# Designing a nanobody against a DUF4440 domain-containing protein

The target is a bacterial DUF4440 domain-containing protein.

Target sequence: MKGNPAPAGDLYSKGDDVTLGNPFGPFAHGWKQVVETMEKAASYYRDGDAAGFENIAKRVTPELAYLVEVERLRSKVGGRSDVTPLALRVTTVFRPEDGLWKIVHRHADPITTTQPADSVLRR

Starting nanobody, numbered sequentially rather than by an antibody scheme: EVQLVESGGGLVQPGRSLTLSCAASGFTISDLLVGWYRQAPGKQRELVAAIYDGSIVYADSVKGRFTISRDNAKNSIYLQMNSLRPEDTALYYCAATDFSRGRDYWGQGTQVTVSS

This is the structural model for those sequences.
């Protein structure tokens, strides 16, 4: 049973240039920060299960591949006792390393519906 | 019970052609990154060609000679290899990657040997 909806750590590049922006905080840069960020994010989910993927765009080039999608999942979040649906906008970028495609960047956020313009302001 | 099964390899003279086929069973390849990879003895595995949605990529060493294609109805991918050279000698693997679910599928490989 998956507690964390994000891709498993062995799918990531372990390089200094890997980046992760999950919905819980600022970007991580470099494998050490990325693994710390993934471990912290995993602690926020319980009883998670993937509910679906909506493909927006995907492409391969000689150096990179990318995937843009909406990930839909169900999970207990933040110590809550109820399983709740959630959706994330996700961009994932991949690079070949030793004959395998590895994640070099992932960005996920919960902004899957139209927001008021002032939602971009800091408070 | 999922598989990728390659076929069409063999021994061939330089300058000739071969077509490799790869049939997938137990899963659908239409939305996945699918491709051909090769490994010569003593070398690292390298990408030969890949398809992801409407985009296609080739290694520089095979551009203009090899063509990758996909037949979604047969759940299969192909590699047409023209103007074969001795340096194309390798074990050729078919692979599919489901980035959304974090899954890789690999075949066992088919040998291509280009030699007089």
């Amino acid at each position: 049973m998956k507690g964390n909806p994000a891709p498993a750590g062995d799918l990531y590049s372990k390089g200094d240039d890997v980046t992760l922006g999950n919905p819980f905080g600022p970007f991580a840069h470099g494998w050490k920060q990325v693994v710390e960020t993934m471990e912290k994010a995993a602690s926020y989910y319980r009883d998670g299960d993937a509910a679906g993927f909506e493909n927006i765009a995907k492409r391969v080039t000689p150096e990179l591949a990318y995937l843009v999608e909406v990930e839909r999942l169900r999970s207990k979040v933040g110590g809550r006792s109820d399983v709740t649906p959630l959706a994330l906008r996700v961009t994932t970028v991949f690079r070949p390393e030793d004959g395998l495609w590895k994640i070099v960047h992932r960005h996920a956020d919960p902004i899957t519906t139209t927001q008021p313009a002032d939602s971009v302001l800091r408070r | 019970e999922v598989q990728l099964v390659e076929s069409g390899g063999g021994l061939v003279q330089p300058g000739r052609s071969l077509t490799l086929s790869c049939a997938a069973s137990g899963f659908t390849i239409s939305d996945l990154l699918v491709g051909w990879y090769r490994q010569a003895p003593g070398k690292q595995r390298e990408l030969v060609a890949a398809i992801y949605d409407g985009s296609i990529v080739y290694a520089d060493s095979v551009k203009g000679r090899f063509t990758i294609s996909r037949d979604n109805a047969k759940n299969s991918i192909y590699l047409q290899m023209n103007s074969l050279r001795p340096e194309d000698t390798a074990l050729y693997y078919c692979a599919a990657t489901d980035f959304s679910r974090g899954r890789d599928y690999w075949g066992q490989g088919t040998q291509v040997t280009v030699s007089s």

All structures and binding effects described here are predicted by computation, not measured in a laboratory.

## CDR1 and CDR2 near target Lys58

The first candidate carries Leu32Gln in CDR1 and is predicted to underperform the starting design in binding. Binder Leu32 only grazes target Lys58, and the glutamine version cannot be placed on the target with confidence, so contacts do not explain the loss. The starting design remains the reference, the best design so far, on which each new swap is made.

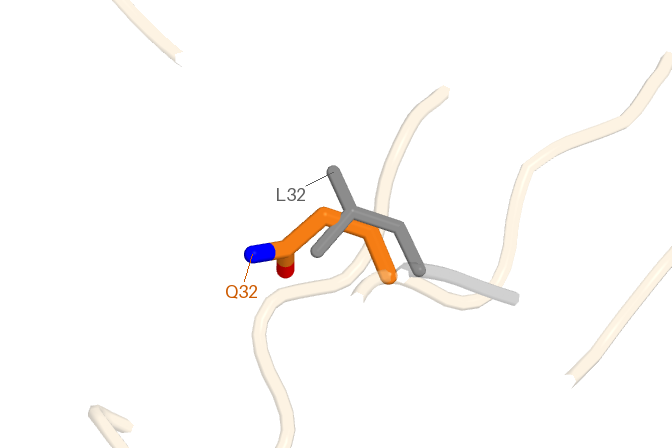
Leu32Gln is shown with the old side chain in gray and the new one in orange; target residues, blue in the close-ups, are too distant to appear here. These views use one predicted model apiece and draw its polar contacts as dashes; the discussion ignores those that don't recur across predictions.

Against the reference, Tyr52Trp in CDR2 is predicted to win on binding. The tyrosine lies against target Lys58, Arg59 and Val60. Tryptophan keeps these neighbours and also reaches Ala65, Tyr66 and Leu67 on the target's next strand, so its larger ring probably buries more nonpolar surface. This candidate becomes the reference.

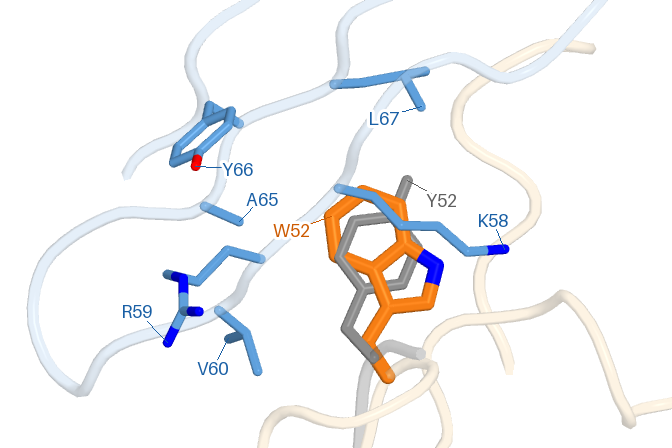
Tyr52Trp is shown with target Lys58, Arg59, Val60, Ala65, Tyr66 and Leu67.

## CDR3 and the end of CDR2

Arg101Lys in CDR3 leaves the binder's predicted hold looser than that of the reference. Arginine rests on target Phe53, whereas lysine finds no lasting partner. Binder Ser100 also loses its hydrogen bond to target Glu69, although binder Trp106 gains contact with target Gly99. Positive charge alone is apparently not enough here.

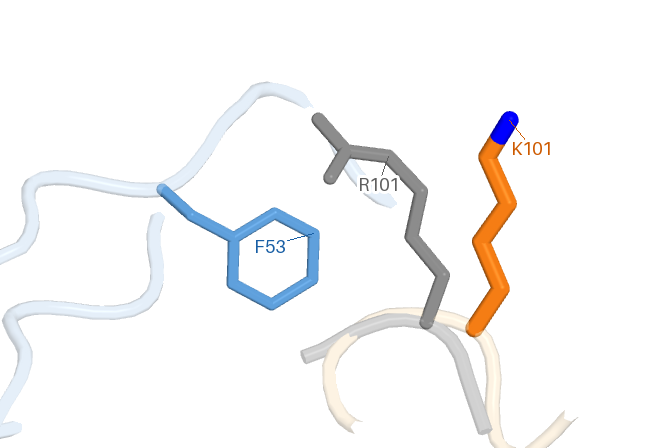
Arg101Lys is shown beside target Phe53.

The next candidate carries Ser100Met, also in CDR3, and is computed to bind less well than the reference. Serine touches target Phe53 and hydrogen-bonds to target Glu69. Methionine still meets the ring but has no hydroxyl to offer the carboxylate. Binder Arg101 loses its own contact with Phe53, perhaps crowded out by the longer side chain.

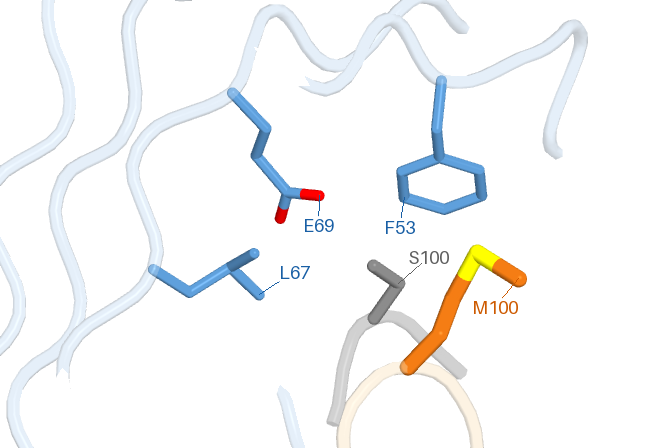
Ser100Met is shown with target Phe53, Leu67 and Glu69.

Against the reference, Tyr58Ile in CDR2 is expected to tie on binding. Either side chain only brushes Pro62 in a target loop, which may be why the swap matters little. A backbone hydrogen bond appears between binder Arg45 and target Gly99 without evident benefit, and the tyrosine stays.

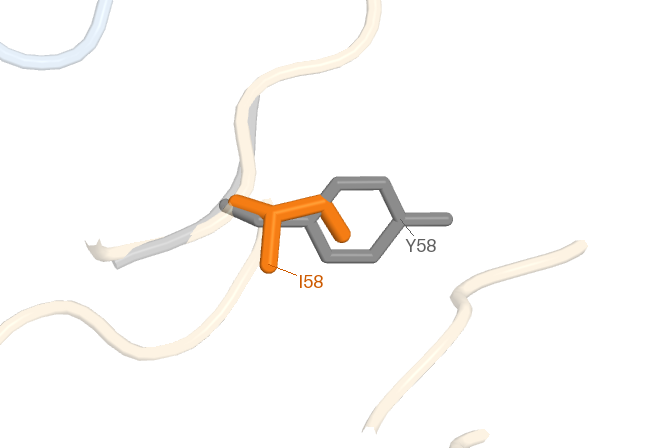
Tyr58Ile is shown with no target residue near enough to draw.

Arg101Leu in CDR3 loosens the modelled hold relative to the reference. Leucine only skims target Phe53, where arginine sits against it. Since neither lysine's charge nor leucine's hydrophobicity replaces arginine, a reasonable inference is that its reach and flat guanidinium group together suit the aromatic ring.

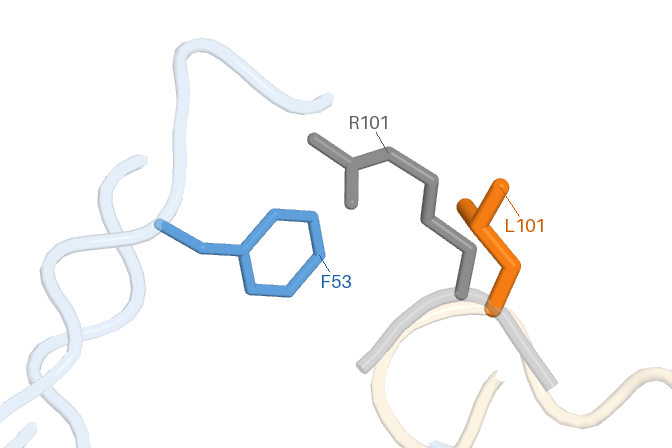
Arg101Leu is shown beside target Phe53.

With Phe99Asp in CDR3, the binder is predicted to fall far short of the reference. Phenylalanine nestles against target Phe94 and Trp101. The aspartate version yields no reliable bound arrangement, so its contacts are unknown. A small, charged group would probably fill this aromatic patch poorly and pay heavily for shedding its water.

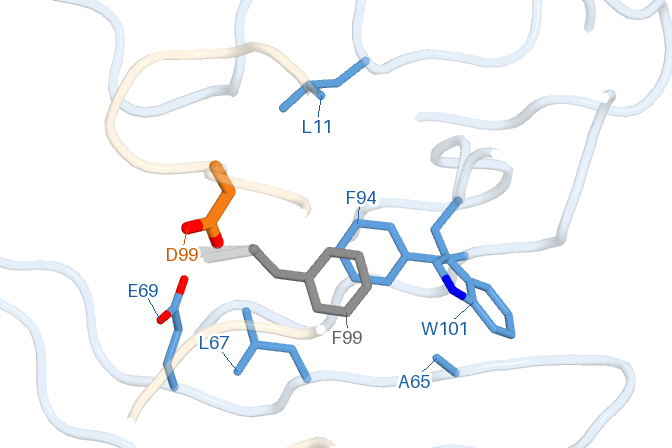
Phe99Asp is shown with target Leu11, Ala65, Leu67, Glu69, Phe94 and Trp101.

Set against the reference, Thr97Asn in CDR3 wins on computed binding. Both residues make only glancing contact with target Trp101, and the differences lie in the binder's framework. Tyr37 now meets target Gly99, Gln44 meets target Asp98, and Arg45 forms a backbone hydrogen bond with Gly99. The swap may help the framework settle against this target loop, though how is unclear. The new reference carries Tyr52Trp and Thr97Asn.

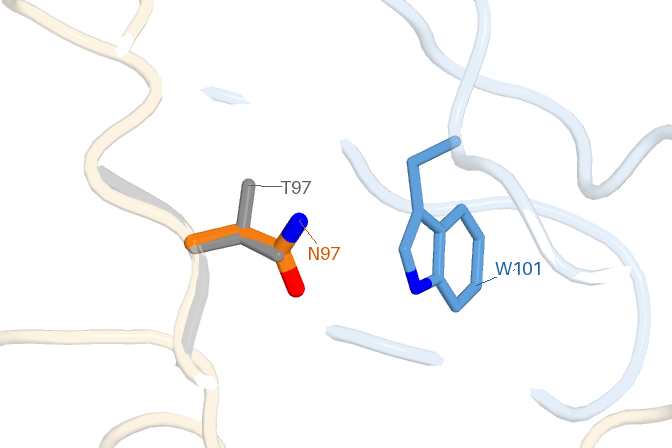
Thr97Asn is shown beside target Trp101.

Ser100Gly in CDR3 leaves the predicted hold far looser than the reference's. Glycine loses the hydrogen bond to target Glu69 and only grazes that residue, Phe53 and Leu67. Binder Arg101 comes off target Phe53, and binder Gln44 off target Asp98, with gains at binder Ser55 and Trp106 failing to compensate. Methionine and glycine both lack the hydroxyl, which suggests that it matters; glycine may also make the loop too flexible.

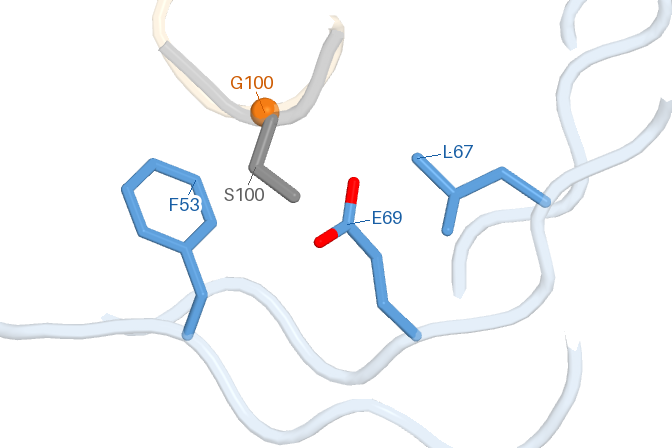
Ser100Gly is shown with target Phe53, Leu67 and Glu69.

## Positions facing target Lys58 and Trp101

This candidate carries Asp53Tyr in CDR2 and underperforms the reference in predicted binding. Both side chains lie against target Lys58, but the swap removes a negative charge from beside the lysine, plausibly giving up an electrostatic attraction. Farther away, binder Gln44 loses contact with target Asp98.

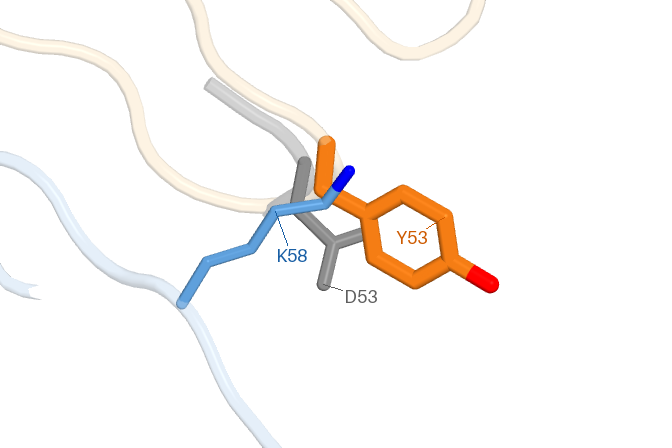
Asp53Tyr is shown beside target Lys58.

Compared with the reference, Asp31Gly in CDR1 is a predicted tie on binding. This position hydrogen-bonds to target Lys58 through its backbone, which glycine can do too. Binder Asp53 gains a salt bridge to that lysine, and binder Ser55 a hydrogen bond to the backbone of target Val60. No net advantage follows, and the swap is not kept.

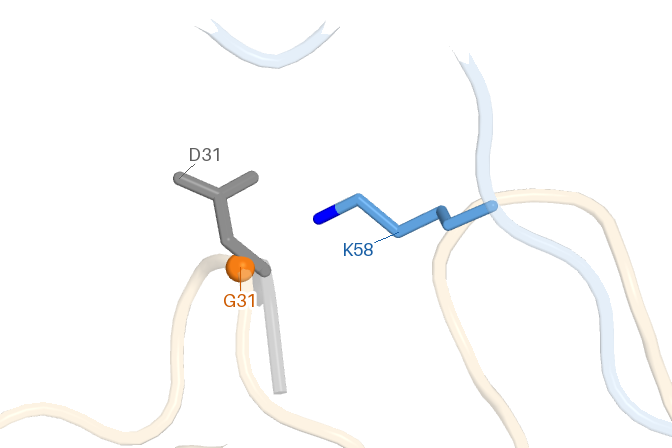
Asp31Gly is shown beside target Lys58.

Phe99Val in CDR3 makes the computed hold much looser than the reference's. Valine still reaches target Phe94 and Trp101, but binder Leu33 parts from target Val60 and binder Gln44 from target Asp98. Added contacts at binder Ser55 and Trp106 do not make up the difference. Together with the aspartate result, this suggests that the patch needs a broad ring, and that being nonpolar is not sufficient.

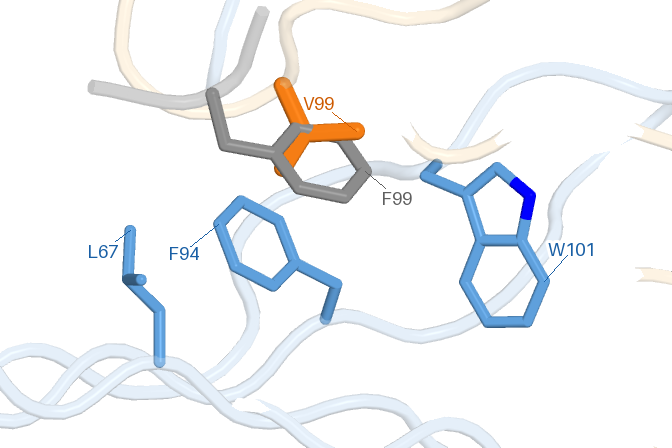
Phe99Val is shown with target Leu67, Phe94 and Trp101.

Carrying Leu33Gln in CDR1, the binder is predicted to bind far less well than the reference. Leucine spans target Val60 and Trp101. Glutamine leaves Val60, stays against Trp101 and hydrogen-bonds to its backbone, and the whole binder shifts. Binder Trp52 and Phe99 find extra neighbours, but hydrogen bonds from binder Asp31, Tyr37 and Gln44 to target Lys58, Trp101 and Asp98, respectively, disappear. A nonpolar side chain here appears to keep the interface aligned.

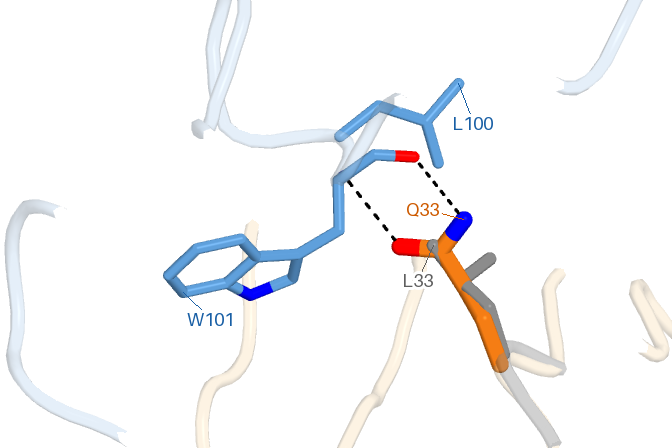
Leu33Gln is shown with target Leu100 and Trp101, with the old binder laid onto the new pose.

## CDR2 along the target's strand

Against the reference, Ser55Glu in CDR2 ties on modelled binding. Serine is only lightly in touch with target Arg59 and Val60. Glutamate lies along Arg59, forms a salt bridge with it and hydrogen-bonds to the Val60 backbone. However, binder Asp31 loses its bond to target Lys58, and binder Tyr37 and Trp52 lose contact with target Gly99 and Ala65, respectively. Gains and losses may cancel, and serine stays.

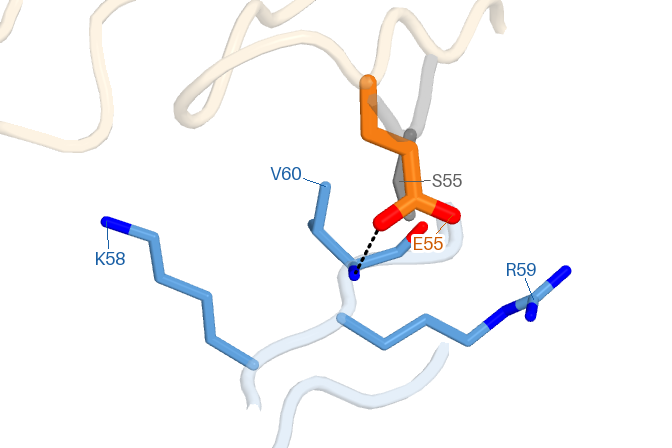
Ser55Glu is shown with target Lys58, Arg59 and Val60.

Asp53Phe in CDR2 leaves the expected hold far looser than the reference's. As with tyrosine, the ring stays against target Lys58 while binder Gln44 leaves target Asp98. Both results fit a preference for a small acidic residue beside the lysine. Tyrosine's hydroxyl might soften the penalty, but the contacts do not explain why phenylalanine costs more.

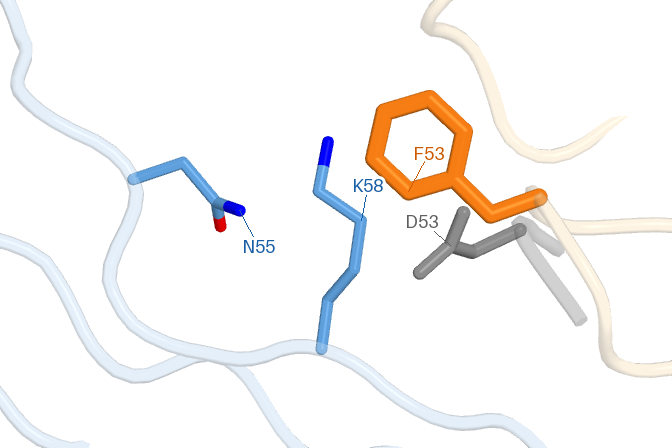
Asp53Phe is shown with target Asn55 and Lys58.

The candidate with Ser55Thr in CDR2 matches the reference in predicted binding. Threonine rests on target Val60, where serine only brushes Val60 and Arg59. Adding a methyl group while keeping the hydroxyl seems to change little, and the reference is retained.

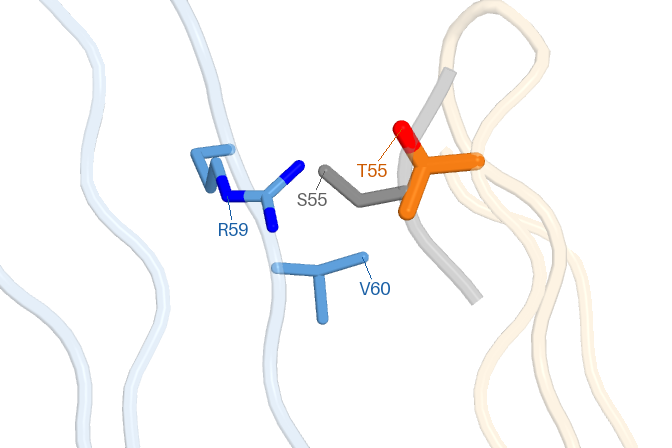
Ser55Thr is shown with target Arg59 and Val60.

Against the reference, Val57Ala in CDR2 is predicted to win on binding. Alanine keeps valine's contacts with target Val60, Thr61 and Pro62, and binder Ser55 gains a hydrogen bond to the Val60 backbone. The smaller side chain may let CDR2 sit more comfortably on the strand. That bond also appears in candidates that tie or lose, so it is unlikely to be the whole explanation. The swap is kept.

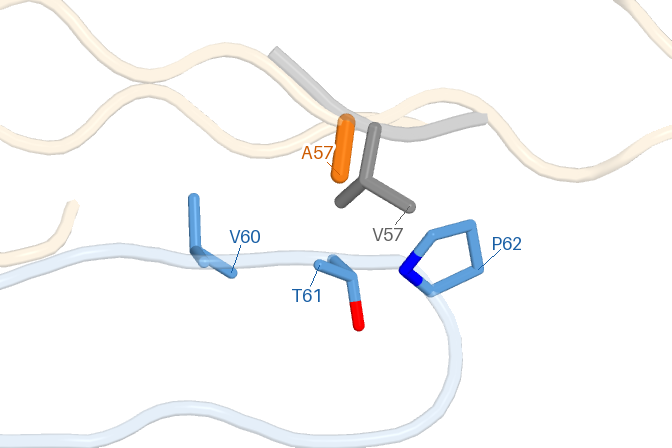
Val57Ala is shown with target Val60, Thr61 and Pro62.

## The whole interface

The best design overall combines Tyr52Trp, Val57Ala and Thr97Asn. It is predicted to bind far better than the starting nanobody, and its interface is modelled with confidence.

Final sequence: EVQLVESGGGLVQPGRSLTLSCAASGFTISDLLVGWYRQAPGKQRELVAAIWDGSIAYADSVKGRFTISRDNAKNSIYLQMNSLRPEDTALYYCAANDFSRGRDYWGQGTQVTVSS

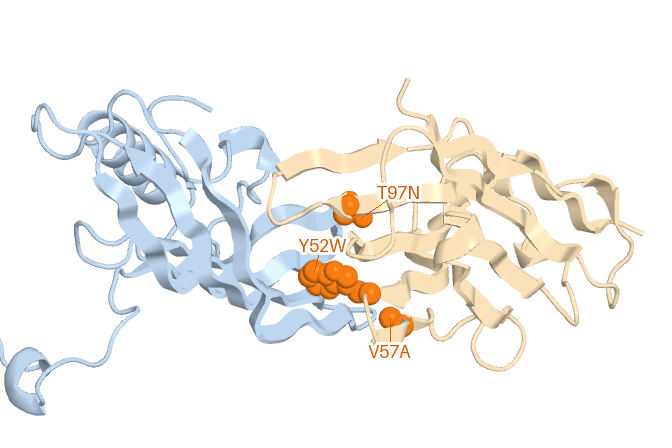
The final complex shows the target in pale blue and the binder in pale orange, with the side chains from Tyr52Trp, Val57Ala and Thr97Asn as orange spheres.

The predictions favor a nonpolar core with well-matched side chains. It needs a large aromatic at binder position 99 against target Phe94 and Trp101, leucine at 33 spanning target Val60 and Trp101, and tryptophan at 52 reaching across the strands that bear target Val60 and Leu67. At binder position 57, near target Pro62, the smaller alanine is preferred to valine.

Around this core, they favor binder Ser100 with its hydroxyl on target Glu69, Arg101 against target Phe53, and Asp53 beside target Lys58. Binder Asn97 is also preferred, possibly because it helps framework residues Tyr37, Gln44 and Arg45 meet the target loop at Asp98 and Gly99. Binder positions 31, 55 and 58 tolerate the swaps tried without benefiting, even when a salt bridge is added.

The predictions argue most strongly against a small or charged residue at binder position 99, a polar one at 33, glycine at 100 and phenylalanine at 53. They also disfavor tyrosine at 53, methionine at 100, lysine or leucine at 101, and glutamine at 32.